We start with a nanobody modelled against the divalent-cation tolerance protein CutA from Actinomycetota.

Target: MTDPICEVIITGPDPDWLASFTHALVNDRLAACGHNIAPIRSIYRWAGVVHDACEARVALHTRSSCVAAIVERANREHPYEVPCVIATPIVEANPAYEAWILEETAG

Starting design: EVQLVESGGGLVQPGGSLRLSCAASGFSFFYYEMYWVRQAPGKGLEWVSEISSFWTTKKYADSVEGRFTISRDNAKNTLYLQMNSLRPEDTAVYYCAKGLSPRLKKKEPFDSRGQGTLVTVSS

Computed backbone of the complex, before any changes:
Amino acid sequence: MTDPICEVIITGPDPDWLASFTHALVNDRLAACGHNIAPIRSIYRWAGVVHDACEARVALHTRSSCVAAIVERANREHPYEVPCVIATPIVEANPAYEAWILEETAG
Amino acid sequence: EVQLVESGGGLVQPGGSLRLSCAASGFSFFYYEMYWVRQAPGKGLEWVSEISSFWTTKKYADSVEGRFTISRDNAKNTLYLQMNSLRPEDTAVYYCAKGLSPRLKKKEPFDSRGQGTLVTVSS
């Protein structure tokens, strides 16, 4: 099969930043869409300390071949030292939705 | 652009009360831990109090615990400090400050704070 589709999760410090980053990814056809959700409660360890903070989260739908470019963009533009960017394969989808994702990410 | 504007300072007698306000703009106020710091004449900055964004957990310096109350109104993007039982040693310029995520690439102490509001506690 050609290019599989996936869901990419990215978190950010607040919804305004993450929405702006999502706009950039969609405008450049690195994702077909991004579902932004906020607030999220983020509990994590960093430099020996457990933190409990508010963040924002986006679920992107895109083709797997775009993931490397998304990671590169995040490493360059994301304000965090180690940005969360993870991809999970979409094993099955509405065929029309899958076709739309592939069309909107055809670069 | 991050803007923090403190107000509510003034001259008050020992044992009196004041309520400080901090109007915030230019960032998503709800998402950030906020705190008050103060600087007494000829001294460095002293942390006074902090309030988390999500859980409204409040913490205080020992010197003010029981007398000061921090609060926030996220709908109005405003931070407050209710100061009761004021003492001469509380005399300082009070600043509100925006918390920093420890995961930021840039590591700056108090890179976003306001101009301050003067509190003078004197007879």

None of these binders was made or tested; the structures and binding effects are all predictions. Residues are numbered sequentially along each chain, without an antibody scheme.

All three binding loops reach the target. In CDR1, S28 and Y32 hydrogen-bond to target D16 and D14 respectively, while F30 and Y31 lie against the surface around target P39 and C54. In CDR2, F54 and W55 both rest on target R41. CDR3 spans target W46, Y80 and their neighbours, with salt bridges from R103 to target E55 and from K107 to target E81. We compare each variant with the parent sequence, meaning the best design so far.

## Variant 1: F54L/T56G

F54L/T56G leaves predicted binding about the same. The leucine keeps the contact with target C54 and trades R41 for P39, while binder F30 loses its contacts with P39 and C54. Position 56 has no lasting contact before or after. The gains and losses may cancel, and the parent sequence stays.

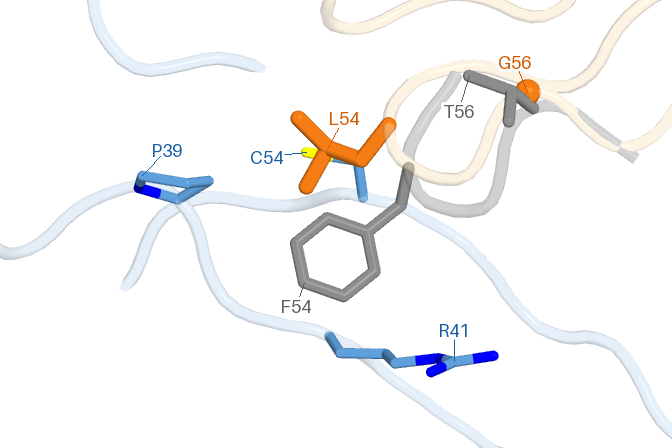
F54L/T56G near target P39, R41 and C54, with old side chains in gray, new in orange and target residues in blue. The close-ups each come from a single predicted structure, whose polar contacts are dashed; the text counts only contacts that most of the models share.

## Variant 2: Y31N/Y32K

With Y31N/Y32K, predicted binding is weaker. Y31 covers a broad patch of the target, including P15, A38 and P39, and Y32 bonds to target D14. The model cannot place this variant reliably. Losing aromatic surface is a plausible cause, but we cannot separate the two mutations, and we keep neither.

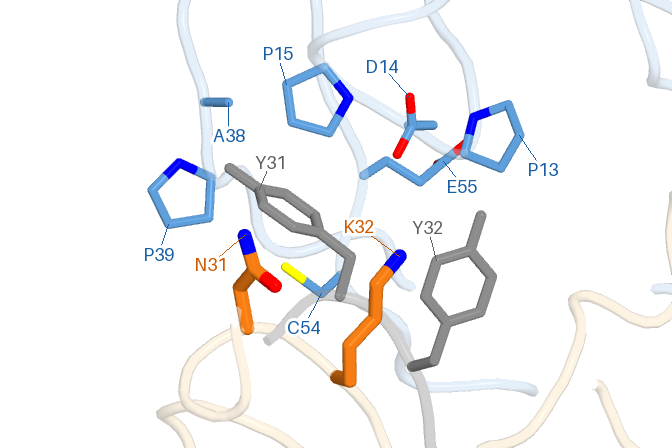
Y31N/Y32K beside target D14, P15, A38 and P39.

## Variant 3: P102I/K107Y

P102I/K107Y is predicted to be harmful. In the parent sequence, P102 sits against target W46 and H51, and K107 pairs with target E81. The variant's position is uncertain, so we can only infer that it misses proline's rigidity, lysine's charge, or both.

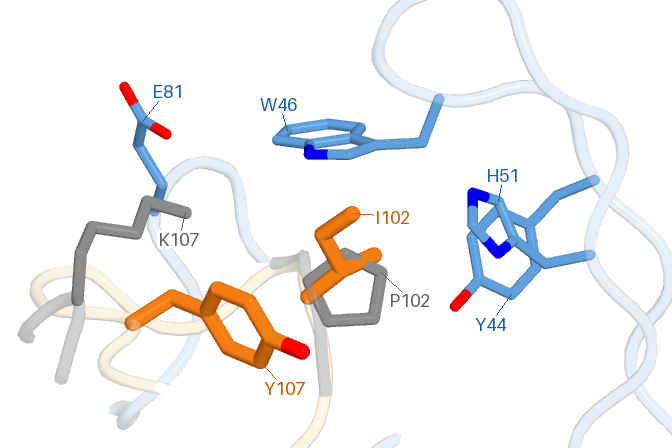
P102I/K107Y with target Y44, W46, H51 and E81.

## Variant 4: S28K/F54Y

S28K/F54Y is predicted to be harmless, though no improvement. K28 replaces a hydrogen bond to target D16 with a salt bridge, and Y54 lies on target R41 and C54 as phenylalanine does. Binder Y31 loses touch with target D14. A new salt bridge is no guarantee of a gain, and the pair is not carried forward.

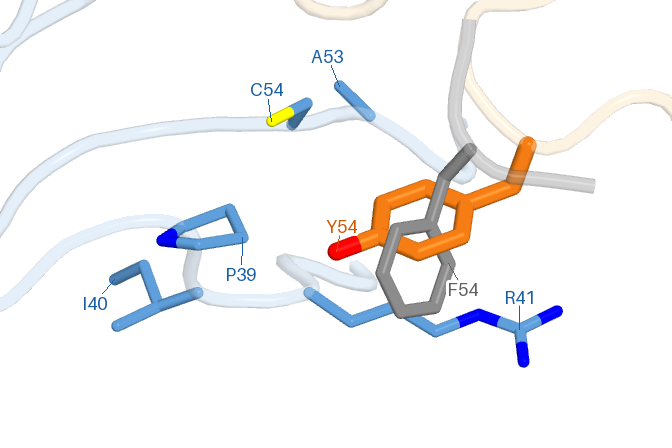
F54Y beside target P39, R41, A53 and C54.

## Variant 5: S101G

By the model, S101G makes the nanobody less likely to bind. The serine only grazes target Y44 and Y80, and the variant has no dependable placement, so contacts do not explain this. Perhaps glycine leaves CDR3 too flexible.

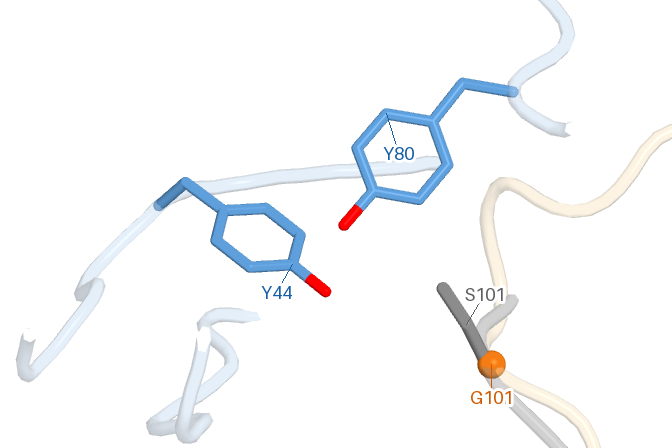
S101G near target Y44 and Y80.

## Variant 6: Y32F/R103E

Y32F/R103E makes predicted binding much weaker. R103 lies against target Y44, W46 and Y80 and pairs with target E55, so glutamate would bring a negative charge toward another. Phenylalanine also removes the hydroxyl that presumably bonds to target D14. Either could contribute, and the model settles on no clear arrangement.

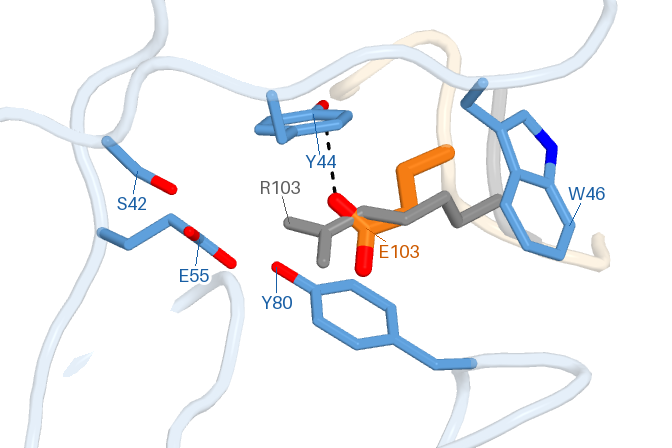
R103E among target Y44, W46, E55 and Y80.

## Variant 7: Y32V/R103M

Y32V/R103M is predicted to be very harmful, again with no trustworthy complex. Methionine could lie against the target's aromatic rings, but it cannot form the salt bridge to target E55. Valine offers no side-chain hydrogen bond to target D14. Hydrophobic replacements appear insufficient for at least one of these positions.

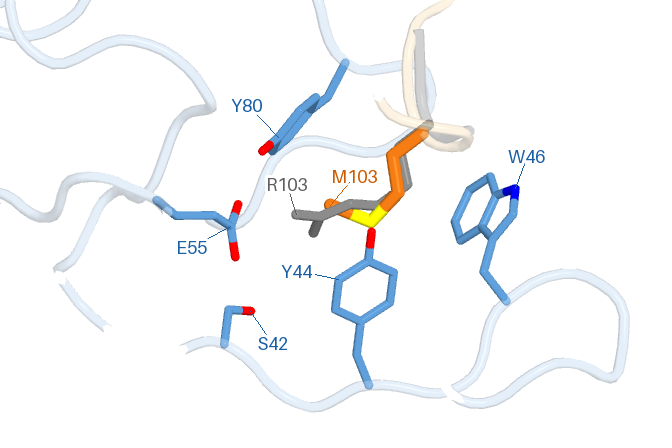
R103M with target Y44, W46, E55 and Y80.

## Variant 8: L104S

With L104S, predicted binding is stronger. Leucine rests on target P79 and Y80, whereas serine only brushes them. Next door, binder K105 gains contact with target P79 and a hydrogen bond to the backbone of target R76, although R103 loses its hydrogen bond to target Y80. A smaller side chain may let the loop settle more closely. This becomes the parent sequence.

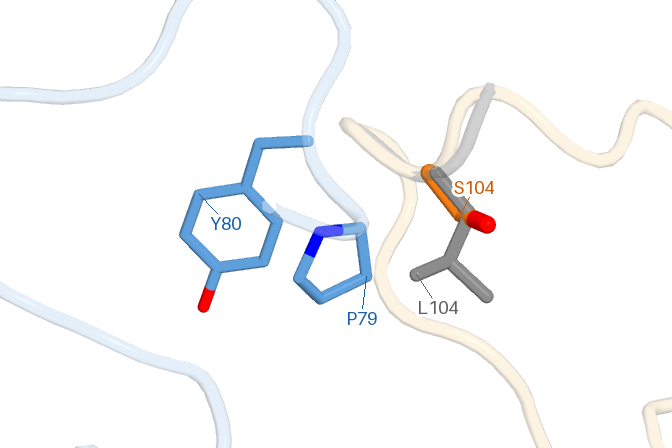
L104S beside target P79 and Y80.

## Variant 9: R103L/K105D

The R103L/K105D variant is far less likely to bind, by the model, and cannot be positioned with confidence. Leucine gives up the charge that pairs with target E55. K105 hydrogen-bonds to the backbone of target N75, R76 and H78, at the end of a helix, where exposed carbonyl oxygens should suit lysine much better than aspartate.

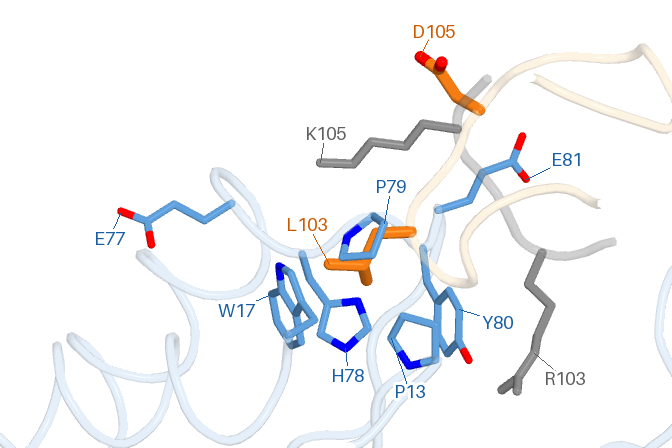
R103L/K105D laid onto the earlier design's pose, near target H78, P79, Y80 and E81.

## Variant 10: R103A

R103A alone gives much weaker predicted binding, which isolates the importance of this position. There is no reliable new structure, but alanine is presumably too short to cover target Y44, W46 and Y80, and it has no charge to offer target E55.

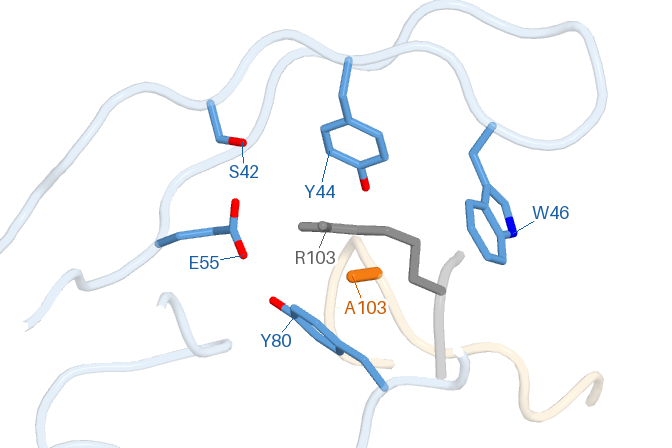
R103A laid onto the earlier design's pose, with target Y44, W46, E55 and Y80.

## Variant 11: S28N/W55G

S28N/W55G is predicted to be helpful. Serine hydrogen-bonds only to target D16, while the longer asparagine bonds to both D14 and D16. Glycine gives up tryptophan's contact with target R41, but binder F54 now touches target A53, and binder T56 bonds to target D52. Y31 loses its contact with target D14.

The gain could come from the extra CDR1 bond, a better seated CDR2, or both. The two mutations join L104S in the parent sequence.

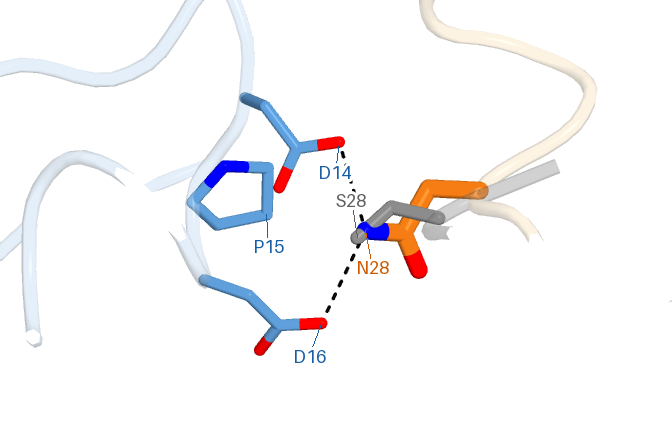
S28N beside target D14, P15 and D16.

## Variant 12: F54L

F54L on its own weakens predicted binding. Leucine still meets target R41 and C54 but misses A53. The bond from binder T56 to target D52 also goes, although Y31 regains target D14. This mutation was tolerated alongside T56G in the starting design, so the ring may matter more now that the neighbouring tryptophan is gone.

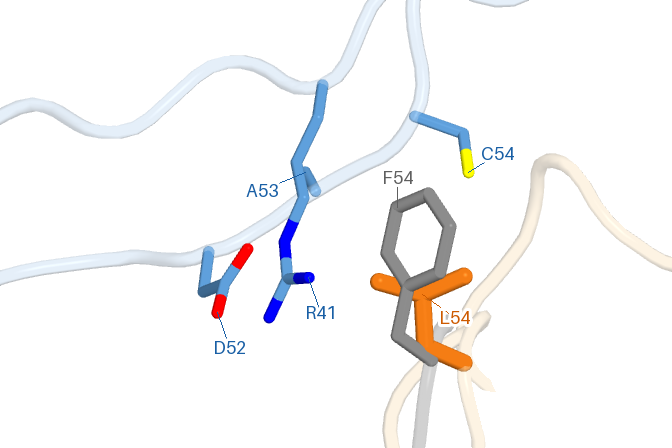
F54L with target R41, D52, A53 and C54.

## Variant 13: S53E/R103K

By the model, S53E/R103K makes binding more likely. Binder S53 hardly reaches target C54, whereas E53 lies against both A53 and C54 of the target. K103 preserves arginine's contacts: the three aromatic residues, the salt bridge to target E55 and the backbone bond to target E81. That fits a need for a long, positive side chain, though we cannot say which mutation supplies the gain. Both enter the parent sequence.

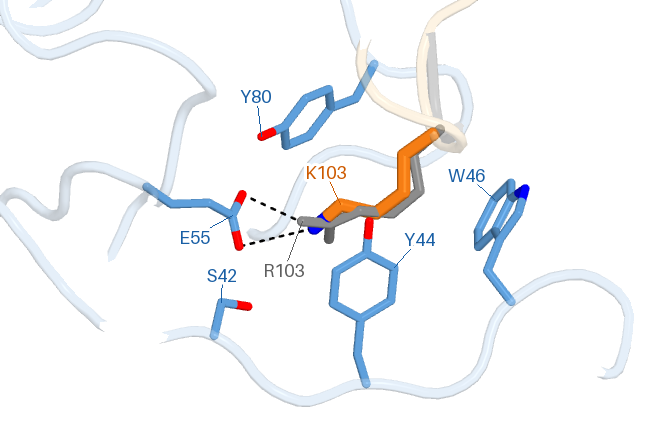
R103K among target Y44, W46, E55 and Y80.

## Variant 14: P102T/S104Y

For P102T/S104Y, predicted binding is weaker. Threonine keeps the backbone hydrogen bond to target W46 but loses target H51. Tyrosine spreads over target P13, P79 and Y80, while binder K105 no longer packs against P79. This agrees with the idea that bulk at 104 hinders its neighbour, although losing the proline could also be responsible.

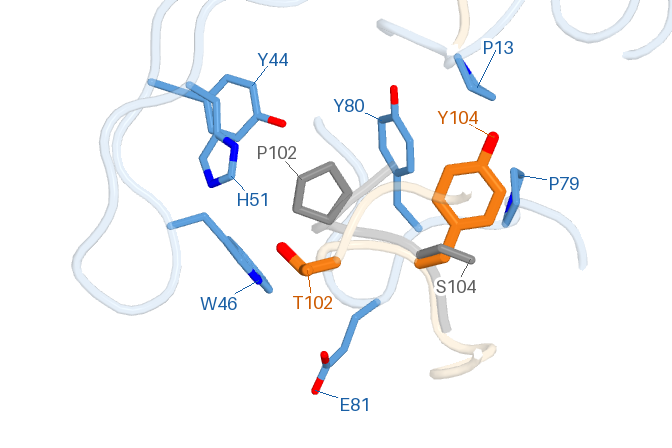
P102T/S104Y near target W46, H51, P79 and Y80.

## Variant 15: N28F/Y32H

N28F/Y32H is predicted to be strongly harmful. Phenylalanine touches target P15 and D16 but cannot make asparagine's two hydrogen bonds, and histidine does not maintain tyrosine's bond to target D14. Binder Y31 regains contact with D14, but the acidic loop probably needs the polar partners it has lost.

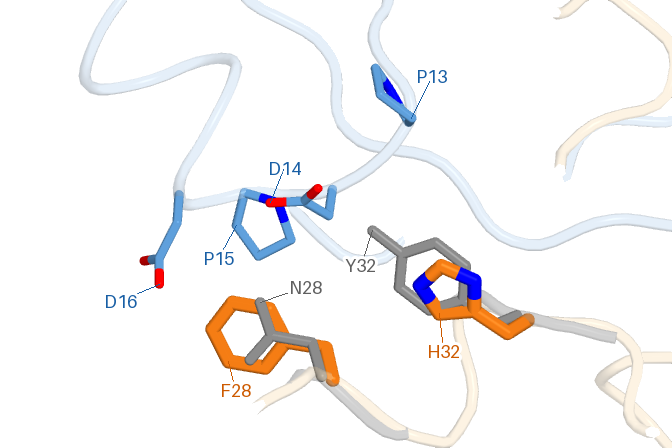
N28F/Y32H beside target D14, P15 and D16.

## Variant 16: F54L

F54L, now alongside E53 and K103, makes the design less likely to bind, by the model. Once more leucine keeps target R41 and C54 and loses A53, while binder Y31 picks up target D14. This time no T56 bond is lost, which suggests that the ring's own coverage matters.

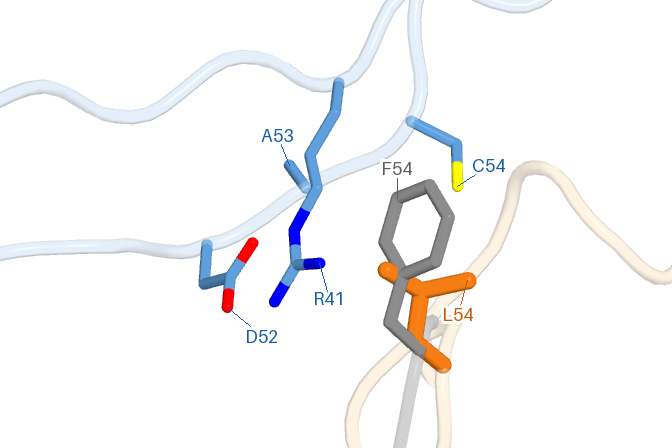
F54L next to target R41, D52, A53 and C54.

## What this target wants

The best design overall carries S28N/S53E/W55G/R103K/L104S. Its predicted binding is much stronger than that of the starting design, and its interface is modelled with confidence.

Final design: EVQLVESGGGLVQPGGSLRLSCAASGFNFFYYEMYWVRQAPGKGLEWVSEISEFGTTKKYADSVEGRFTISRDNAKNTLYLQMNSLRPEDTAVYYCAKGLSPKSKKKEPFDSRGQGTLVTVSS

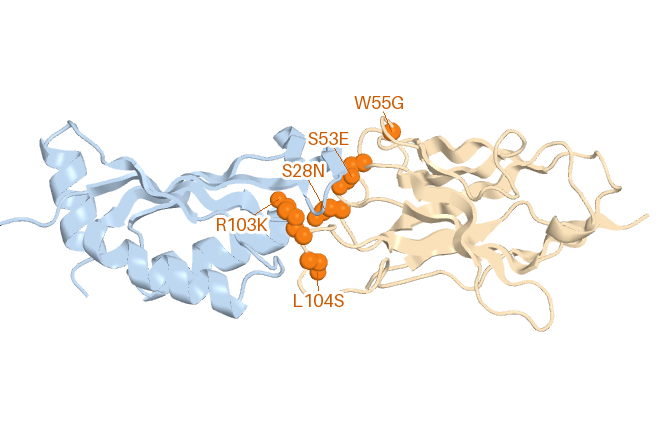
The whole final complex, with the target in pale blue, the binder in pale orange and side chains that differ from the start as orange spheres.

In CDR3, the predictions favor a long, positive side chain at 103, lysine or arginine, lying against target Y44, W46 and Y80 and pairing with target E55. Around it they favor serine at 101 and a small residue such as serine at 104. Proline at 102 and lysine at 105, which reaches the target backbone, also look worth keeping, though each was changed only in a pair.

In CDR1, they favor hydrogen-bond donors at 28 and 32 for target D14 and D16, with aromatic residues at 30 and 31 over target P39 and C54. That reading rests on contacts and paired mutations. In CDR2, they favor an aromatic ring at 54, flanked in the best design by glutamate and glycine, with T56 bonding to target D52.

The predictions argue against a neutral or acidic residue at 103, glycine at 101, bulk at 104, leucine at 54 in the final CDR2, and leaving the target's two loop aspartates without hydrogen-bond partners.